# Reshaping a minibinder, mutant by mutant

The target is the middle component of a three-component ABC system from Enterobacterales.

Target sequence: MIVTHDIYAETNPAFCSLVISQFCNYYKLSVGKNPNIVLVYLILPLVLSNDLDQTFLKTNIKTGLLVWLDRNPSILINLDRRINSTLDISTEAIKFGCLTTILNLEDDGTISADISTLPRIKNNNAIMIKKSRQLGYWFSEMGSARATLEAMGLSL

Starting minibinder: MFELLMKLQIFFEKSSSDGTTRKAKRVARRIVKRIEEEDPGSGISPVIIKIILKIVILMLERWLRRR

The predicted pose of the binder on its target:
């Protein structure tokens, strides 16, 4: 039996919900608005894929989405496949976050996070949390969800 | 695509038509209408259509639960 490797080992709904909550929180810190929930479906495929870990080396909040993509054009080659393979994982993480009130689905199609009661994330998990935070800033600076999707090669 | 639209239609027919259900149906219709308005000139990425369906179902389930 062949086990699919890098995504299934790290697909705990509670952890994935925390990853998403960091994205949402930092998106809002950057531009004062909650992200469109469509953008959330891009986060787990980018953060949890071991193949992409090296693309985040020497990056920070100020790097920006377009610079990151320009440095790493291979990110886009399999993105739709990565999103397809994580659709259910992302959906379950959103459900878990909403049940535990870490996430709130807003009536306008955006999603907010409440991380005020969560302890600071430490250890190896902190790396994935840091990536999620950076994506929050990078996506927010595109000006719209459509602009982010178009930069990622996805038509809306 | 047809399978997706059929699932949405069945879900709406089974849902209550009280006030919370009406909000969920209105959001779902707006999403579907946007998909229809952007065809055929732009072409919506198939993965985005799947994301939108997941979101619509999630919002409907959540709104029904919150009653």
């Amino acid at each position: 039996m062949i086990v699919t490797h890098d995504i299934y080992a790290e697909t705990n709904p509670a952890f994935c919900s925390l990853v998403i909550s960091q994205f949402c929180n930092y998106y809002k810190l950057s531009v004062g608005k909650n992200p469109n929930i469509v953008l959330v479906y891009l986060i787990l495929p980018l953060v949890l894929s071991n193949d992409l870990d090296q693309t985040f080396l020497k990056t920070n909040i100020k790097t920006g989405l377009l610079v990151w993509l320009d440095r790493n054009p291979s990110i886009l080659i399999n993105l739709d496949r990565r999103i397809n393979s994580t659709l259910d994982i992302s959906t379950e993480a959103i459900k878990f976050g909403c049940l535990t009130t870490i996430l709130n689905l807003e009536d306008d199609g955006t999603i907010s996070a409440d991380i005020s009661t969560l302890p600071r994330i430490k250890n190896n998990n902190a790396i994935m949390i840091k990536k999620s935070r950076q994506l929050g800033y990078w996506f927010s600076e595109m000006g719209s969800a459509r602009a982010t999707l178009e930069a990622m090669g996805l038509s809306l | 695509m047809f399978e997706l639209l059929m699932k949405l239609q069945i879900f709406f027919e089974k849902s209550s038509s009280d006030g919370t259900t009406r909000k969920a149906k209105r959001v779902a219709r707006r999403i579907v209408k946007r998909i229809e308005e952007e065809d055929p000139g732009s072409g919506i990425s198939p993965v985005i259509i799947k994301i939108i369906l997941k979101i619509v179902i999630l919002m409907l389930e959540r709104w029904l639960r919150r009653r």

Every structure and binding outcome here comes from computation, and none has been measured.

## 1. Ser45Met + Val47Glu

True or false: Ser45Met + Val47Glu would boost the binder's affinity for the target. False; predicted affinity goes down. In the parent, here the starting design, loop residue Ser45 hydrogen-bonds to the backbone of target Ser155, while Val47, in helix 3, rests against target Asp80 and Ile83. The mutant finds no reliable pose. Losing a hydroxyl could hurt, as could placing a negative charge beside Asp80.

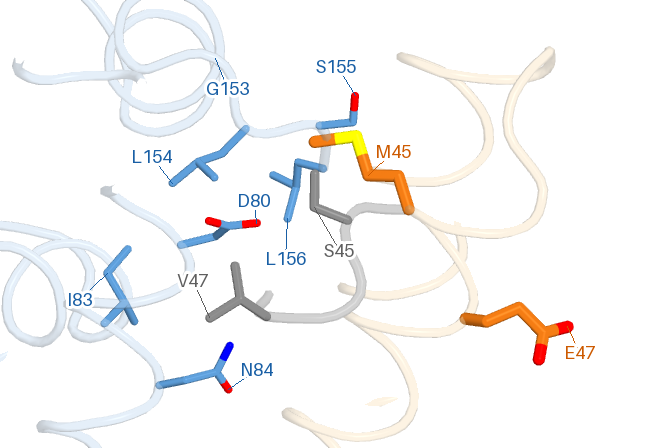
Ser45Met + Val47Glu laid onto the parent's pose, with old side chains in gray, new ones in orange and target residues, including Asp80, Ile83 and Ser155, in blue. These views use one predicted model apiece and draw its polar contacts as dashes; the text counts only contacts that most of the models share.

## 2. Lys50Phe + Arg66Tyr

In the computational model, does Lys50Phe + Arg66Tyr tighten or loosen the complex? It loosens it, leaving the pose uncertain. Both positions lie in helix 3. The parent's Lys50 hydrogen-bonds to target Asn84 and lies along Leu87, whereas its Arg66 has no lasting contact. Phenylalanine cannot supply that hydrogen bond, which makes it the likelier cause.

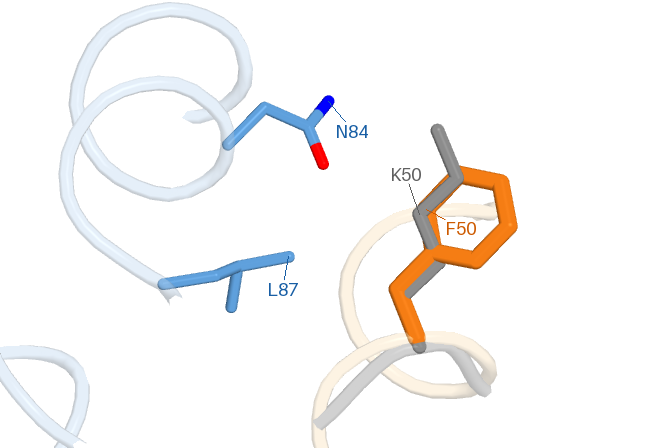
Lys50Phe beside target Asn84 and Leu87.

## 3. Lys54Tyr + Arg62Leu

True or false: compared with the parent, Lys54Tyr + Arg62Leu changes binding very little. False; predicted binding improves. In helix 3, Lys54 touches target Tyr41 and forms a salt bridge with Asp88. Tyrosine keeps both partners, now hydrogen-bonding to Asp88, and also reaches Leu87. Farther along, Arg62 leans on target Leu105, while its replacement settles against Cys98 and Leu99. Both new side chains plausibly suit this largely nonpolar surface, though their contributions cannot be separated. This mutant becomes the parent.

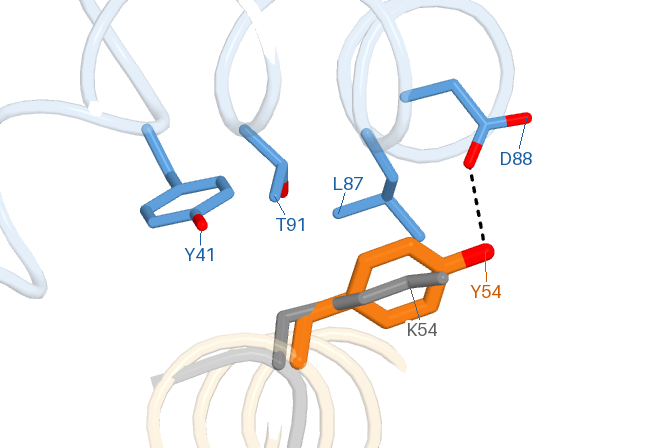
Lys54Tyr among target Tyr41, Leu87, Asp88 and Thr91.

## 4. Ile44Arg + Ile51Phe

Should Ile44Arg + Ile51Phe go into an affinity-maturation round? No; it is predicted to undermine binding severely. The parent's Ile44, in the loop, touches target Leu156, and its Ile51, in helix 3, nestles among target Val38, Tyr41 and Ile83. No dependable pose emerges for the mutant. Arginine brings charge to a greasy contact, and phenylalanine may not fit where isoleucine does.

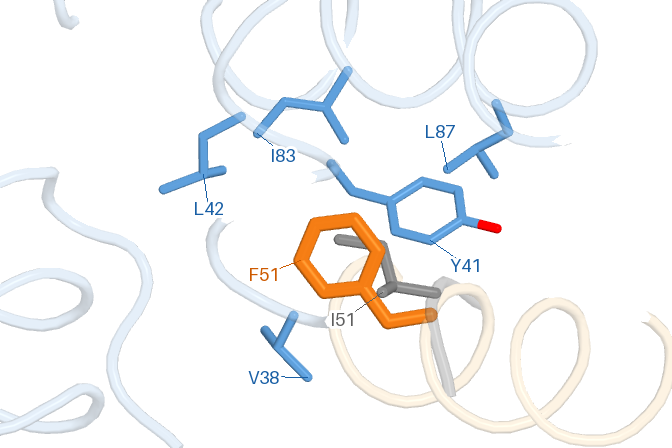
Ile51Phe with target Val38, Tyr41, Leu42, Ile83 and Leu87.

## 5. Ser45Tyr + Val47Tyr

True or false: Ser45Tyr + Val47Tyr would raise affinity. False; computed affinity falls, and the binder's placement becomes uncertain. The parent holds small side chains against target Ser155, Asp80 and Ile83 here. These replacements add no charge, unlike the first mutant, so bulk or the loss of the binder's Ser45 may be the shared problem.

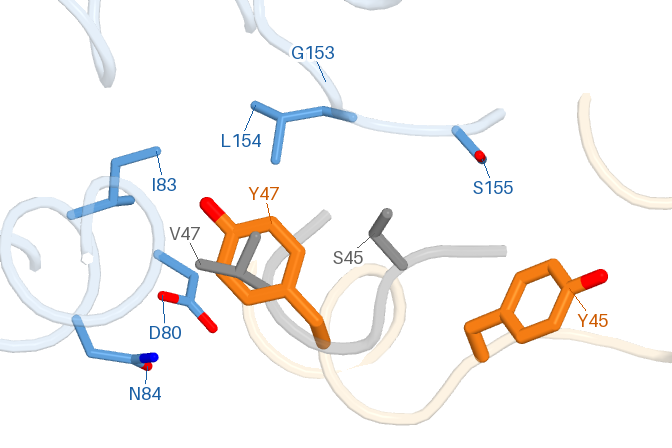
Ser45Tyr + Val47Tyr laid onto the parent's pose, near target Asp80, Ile83 and Ser155.

## 6. Lys23Arg + Leu58Ile

Does Lys23Arg + Leu58Ile tighten or loosen the modelled complex? It loosens it. Neither side chain at position 23, in helix 2, holds on to the target. In helix 3, Ile58 meets the same target residues as Leu58: Thr91, Ile94 and Lys95. The binder even gains contacts elsewhere, including a salt bridge from its Arg34 to target Asp108, so the contacts do not explain the decline.

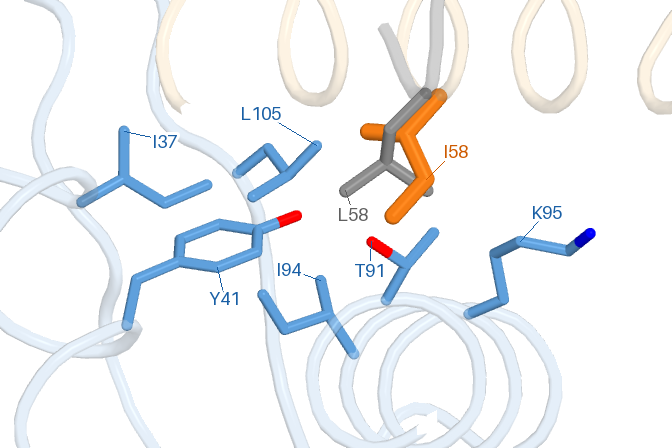
Leu58Ile near target Thr91, Ile94 and Lys95.

## 7. Leu58Ala + Glu61Asn

True or false: Leu58Ala + Glu61Asn makes little difference to binding. False; predicted binding deteriorates, and no convincing pose remains. Alanine is probably too short to cover target Thr91, Ile94 and Lys95 as leucine does. One helical turn away, neutral asparagine cannot reproduce the salt bridge between binder Glu61 and target Lys95. Either loss could be responsible.

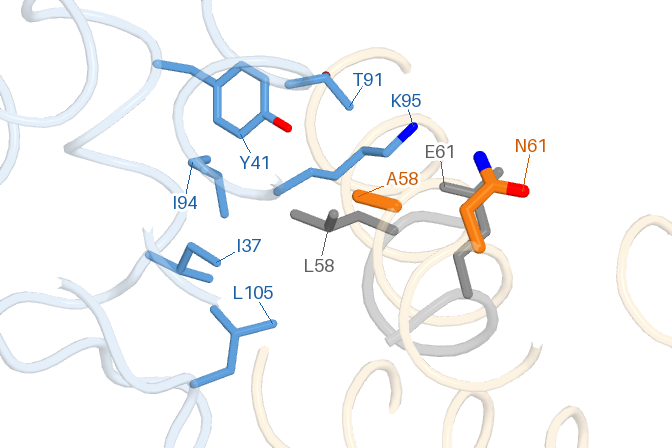
Leu58Ala + Glu61Asn facing target Thr91, Ile94 and Lys95.

## 8. Ile48Met + Ile55Met

Does Ile48Met + Ile55Met belong in a maturation round? No; it is expected to weaken binding. Along the parent's helix 3, Ile48 meets target Leu149 and Leu154, and Ile55 meets target Ile37, Val38 and Tyr41. The mutant cannot be placed with confidence. Methionine is also hydrophobic, but it is longer, unbranched and more flexible, so shape may matter as well as greasiness.

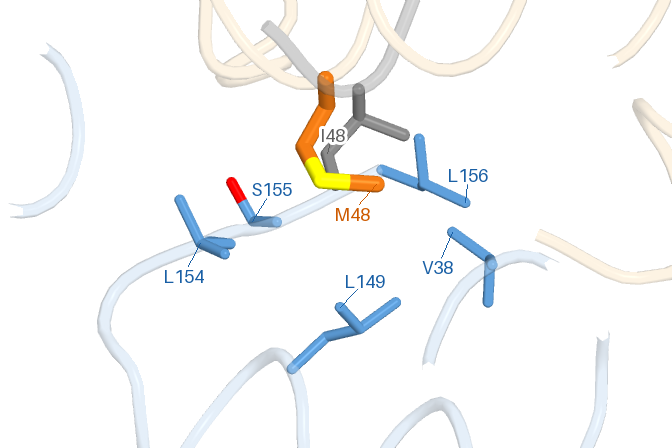
Ile48Met near target Val38, Leu149, Leu154 and Leu156.

## 9. Ile48Phe + Tyr54Val

True or false: Ile48Phe + Tyr54Val would boost affinity. False; predicted affinity drops sharply, with no trustworthy pose. A ring at position 48 may crowd target Leu149 and Leu154. Valine at 54 lacks the hydroxyl that bonds to target Asp88 and offers less surface to Tyr41 and Leu87.

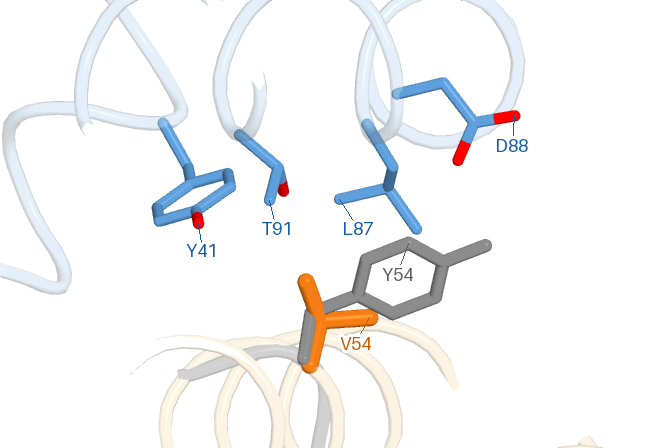
Tyr54Val beside target Tyr41, Leu87 and Asp88.

## 10. Arg34Gln + Gly43Pro

In the model, does Arg34Gln + Gly43Pro tighten or loosen the complex? It tightens it greatly. The parent's Arg34, in helix 2, has no stable partner, whereas glutamine hydrogen-bonds to target Asn36 and the backbone of Asp108. In the loop, Gly43 only grazes target Ser155, but Pro43 hydrogen-bonds to it through its own backbone.

Helix 2 also engages elsewhere: binder Ile31 contacts target Asn36 and Gly109, and binder Ile35 reaches target Val38. Glutamine's amide may seat the helix, and proline may stiffen the loop, but neither is tested alone. This mutant becomes the parent.

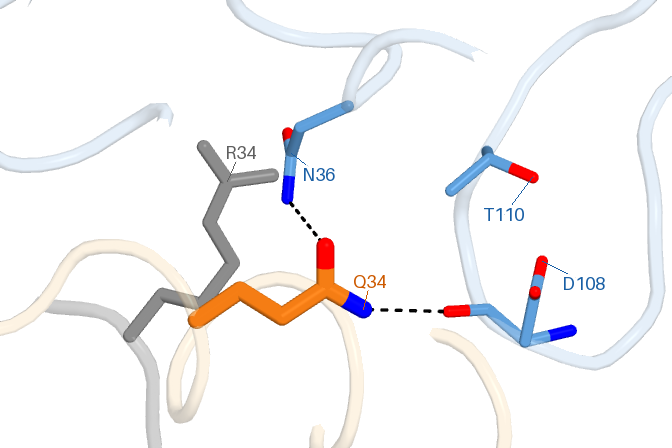
Arg34Gln, with the old binder laid onto the new pose, beside target Asn36, Asp108 and Thr110.

## 11. Ile44Leu + Ile55Ala

True or false: Ile44Leu + Ile55Ala leaves binding much as it is. False; computed binding deteriorates badly. The binder's residue 44 moves from target Leu156 to Arg146. Ala55 keeps target Ile37 but loses Val38 and Tyr41, probably leaving a gap. Target Arg146 gains other partners too, while helix 2 gives up contacts with target Asp107 and Asp108, suggesting that the binder shifts.

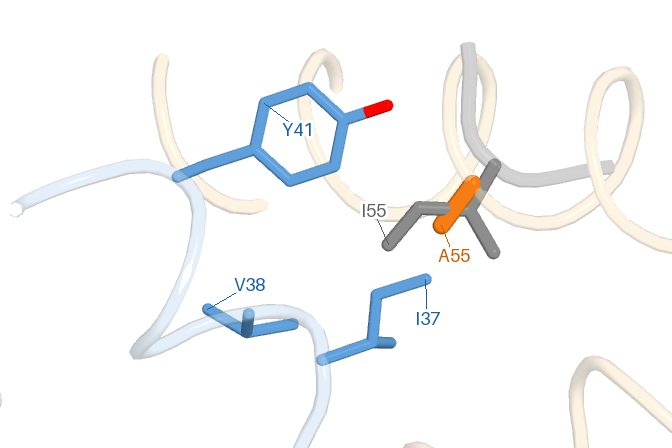
Ile55Ala facing target Ile37, Val38 and Tyr41.

## 12. Val27Ile + Ile48Thr

Should Val27Ile + Ile48Thr go into a maturation round? No; it is predicted to weaken binding substantially. Position 27, in helix 2, touches target Asp107 either way. Ile48, however, sits against target Leu154 and Leu156 in this parent, and threonine trades that packing for a hydrogen bond to the Leu154 backbone. Binder Met59 also loses target Leu105. The polar bond seems a poor substitute for isoleucine's fit.

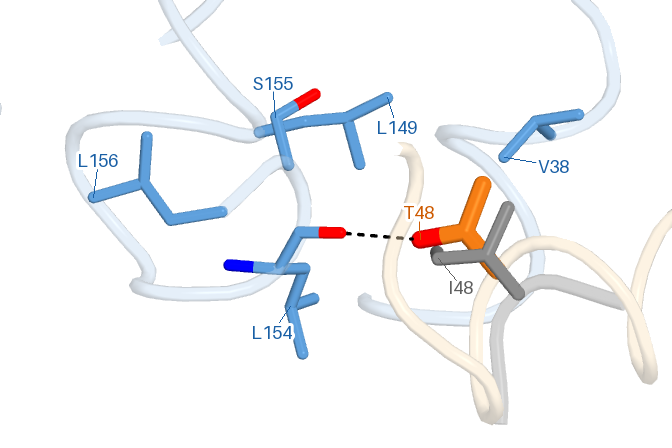
Ile48Thr near target Leu149, Leu154 and Leu156.

## 13. Val47Arg + Ile51Val

True or false: Val47Arg + Ile51Val would increase affinity. False; modelled affinity falls steeply. Arg47 keeps valine's contact with target Ile83, adding a salt bridge to Asp80 and a hydrogen bond to Asn84. But the shorter Val51 loses Ile83, retaining only Val38 and Tyr41, and the binder's loop loses packing against target Leu154 and Leu156. The new polar bonds apparently do not make up for the lost packing.

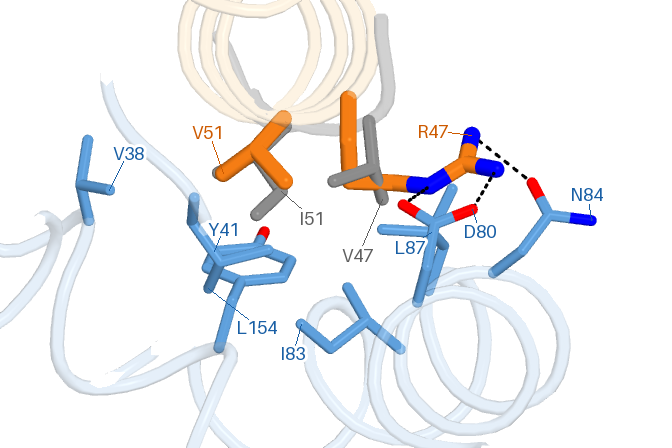
Val47Arg + Ile51Val among target Val38, Tyr41, Asp80, Ile83 and Asn84.

## 14. Lys23His + Ile35Leu

Does Lys23His + Ile35Leu tighten or loosen the predicted complex? It loosens it considerably. In this parent, Lys23 forms a salt bridge with target Asp107, which the shorter, mostly neutral histidine hardly reaches. Ile35, also in helix 2, spans target Val38, Leu149 and Leu156, but leucine, branching farther from the backbone, keeps only Leu156. Both losses may contribute.

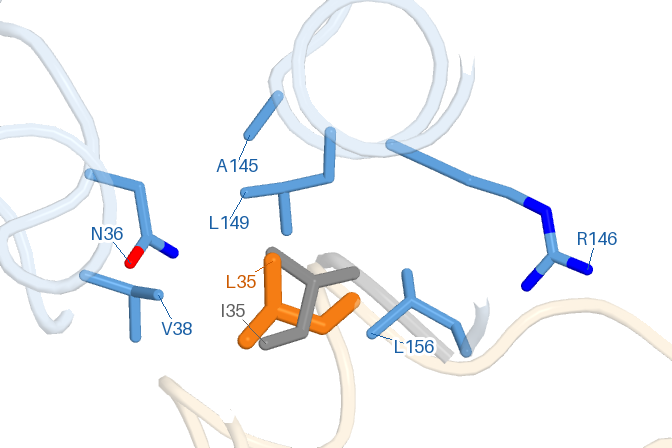
Ile35Leu near target Val38, Leu149 and Leu156.

## 15. Lys33Asp + Ile35Val

True or false: Lys33Asp + Ile35Val hardly alters binding. False; predicted binding worsens. Lys33, in helix 2, merely brushes target Arg146, and aspartate makes no lasting contact despite its complementary charge. Val35 keeps target Val38 and Leu149 but loses Leu156, and binder Met59 parts from target Leu105. Covering the whole patch at position 35 may take both isoleucine's length and its branching.

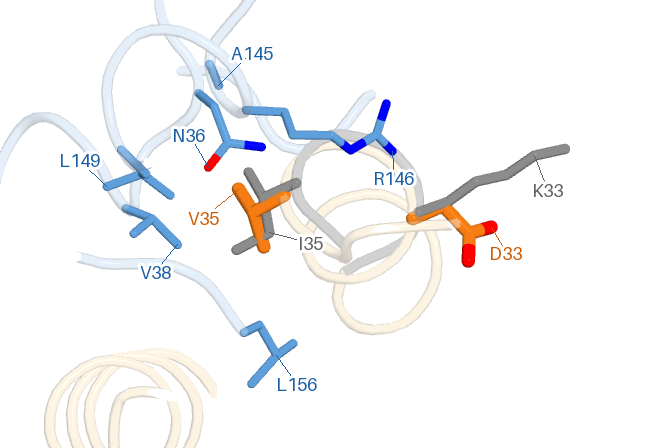
Lys33Asp + Ile35Val with target Val38, Arg146, Leu149 and Leu156.

## 16. Ile44Ala + Ile51Tyr

Should Ile44Ala + Ile51Tyr enter a maturation round? No; it is expected to damage binding heavily, and its pose is unresolved. Alanine removes most of the side chain that meets target Leu156, while tyrosine puts a large ring among target Val38, Tyr41 and Ile83. With phenylalanine and valine also faring poorly at 51, that site may be closely fitted to isoleucine, although each came with a second replacement.

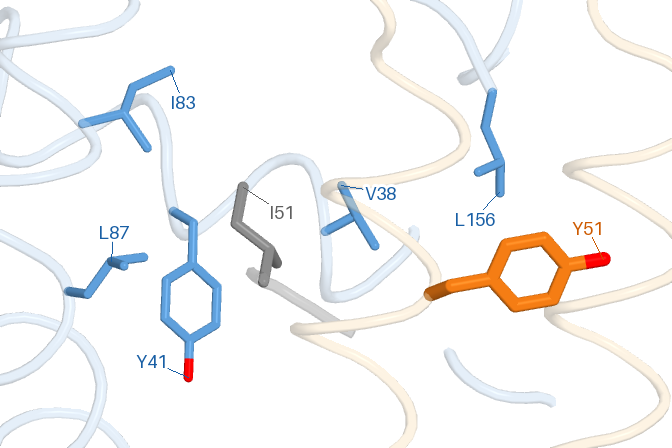
Ile51Tyr laid onto the parent's pose, among target Val38, Tyr41, Ile83 and Leu87.

## What does this target want?

The best design is mutant 10, carrying Arg34Gln + Gly43Pro + Lys54Tyr + Arg62Leu. It has a confidently modelled interface and is predicted to bind far better than the starting design.

Final sequence: MFELLMKLQIFFEKSSSDGTTRKAKRVARRIVKQIEEEDPGSPISPVIIKIILYIVILMLELWLRRR

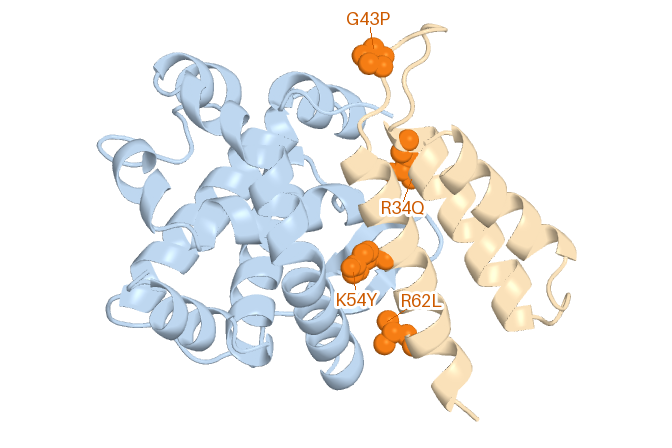
The final complex, with the target in pale blue, the binder in pale orange and side chains changed from the start as orange spheres.

Because replacements come in pairs, preferences at single positions remain inferences. The predictions favor a hydrophobic core of binder isoleucines at 35, 44, 48, 51 and 55, covering target Ile37, Val38, Tyr41, Ile83, Leu149, Leu154 and Leu156. Binder Leu58 and Leu62 extend it toward target Ile94, Cys98 and Leu99, and Tyr54 combines packing with a hydrogen bond to target Asp88.

Around that core, they favor well-placed polar partners: binder Gln34 for target Asn36 and Asp108, Lys50 for Asn84, Lys23 for Asp107 and Glu61 for Lys95. Near target Ser155 and Ile83, they favor the binder's compact Pro43, Ser45 and Val47.

They disfavor enlarging, shrinking or reshaping the core isoleucines, putting bulk or charge at 45 and 47, and giving up nonpolar packing for extra polar bonds.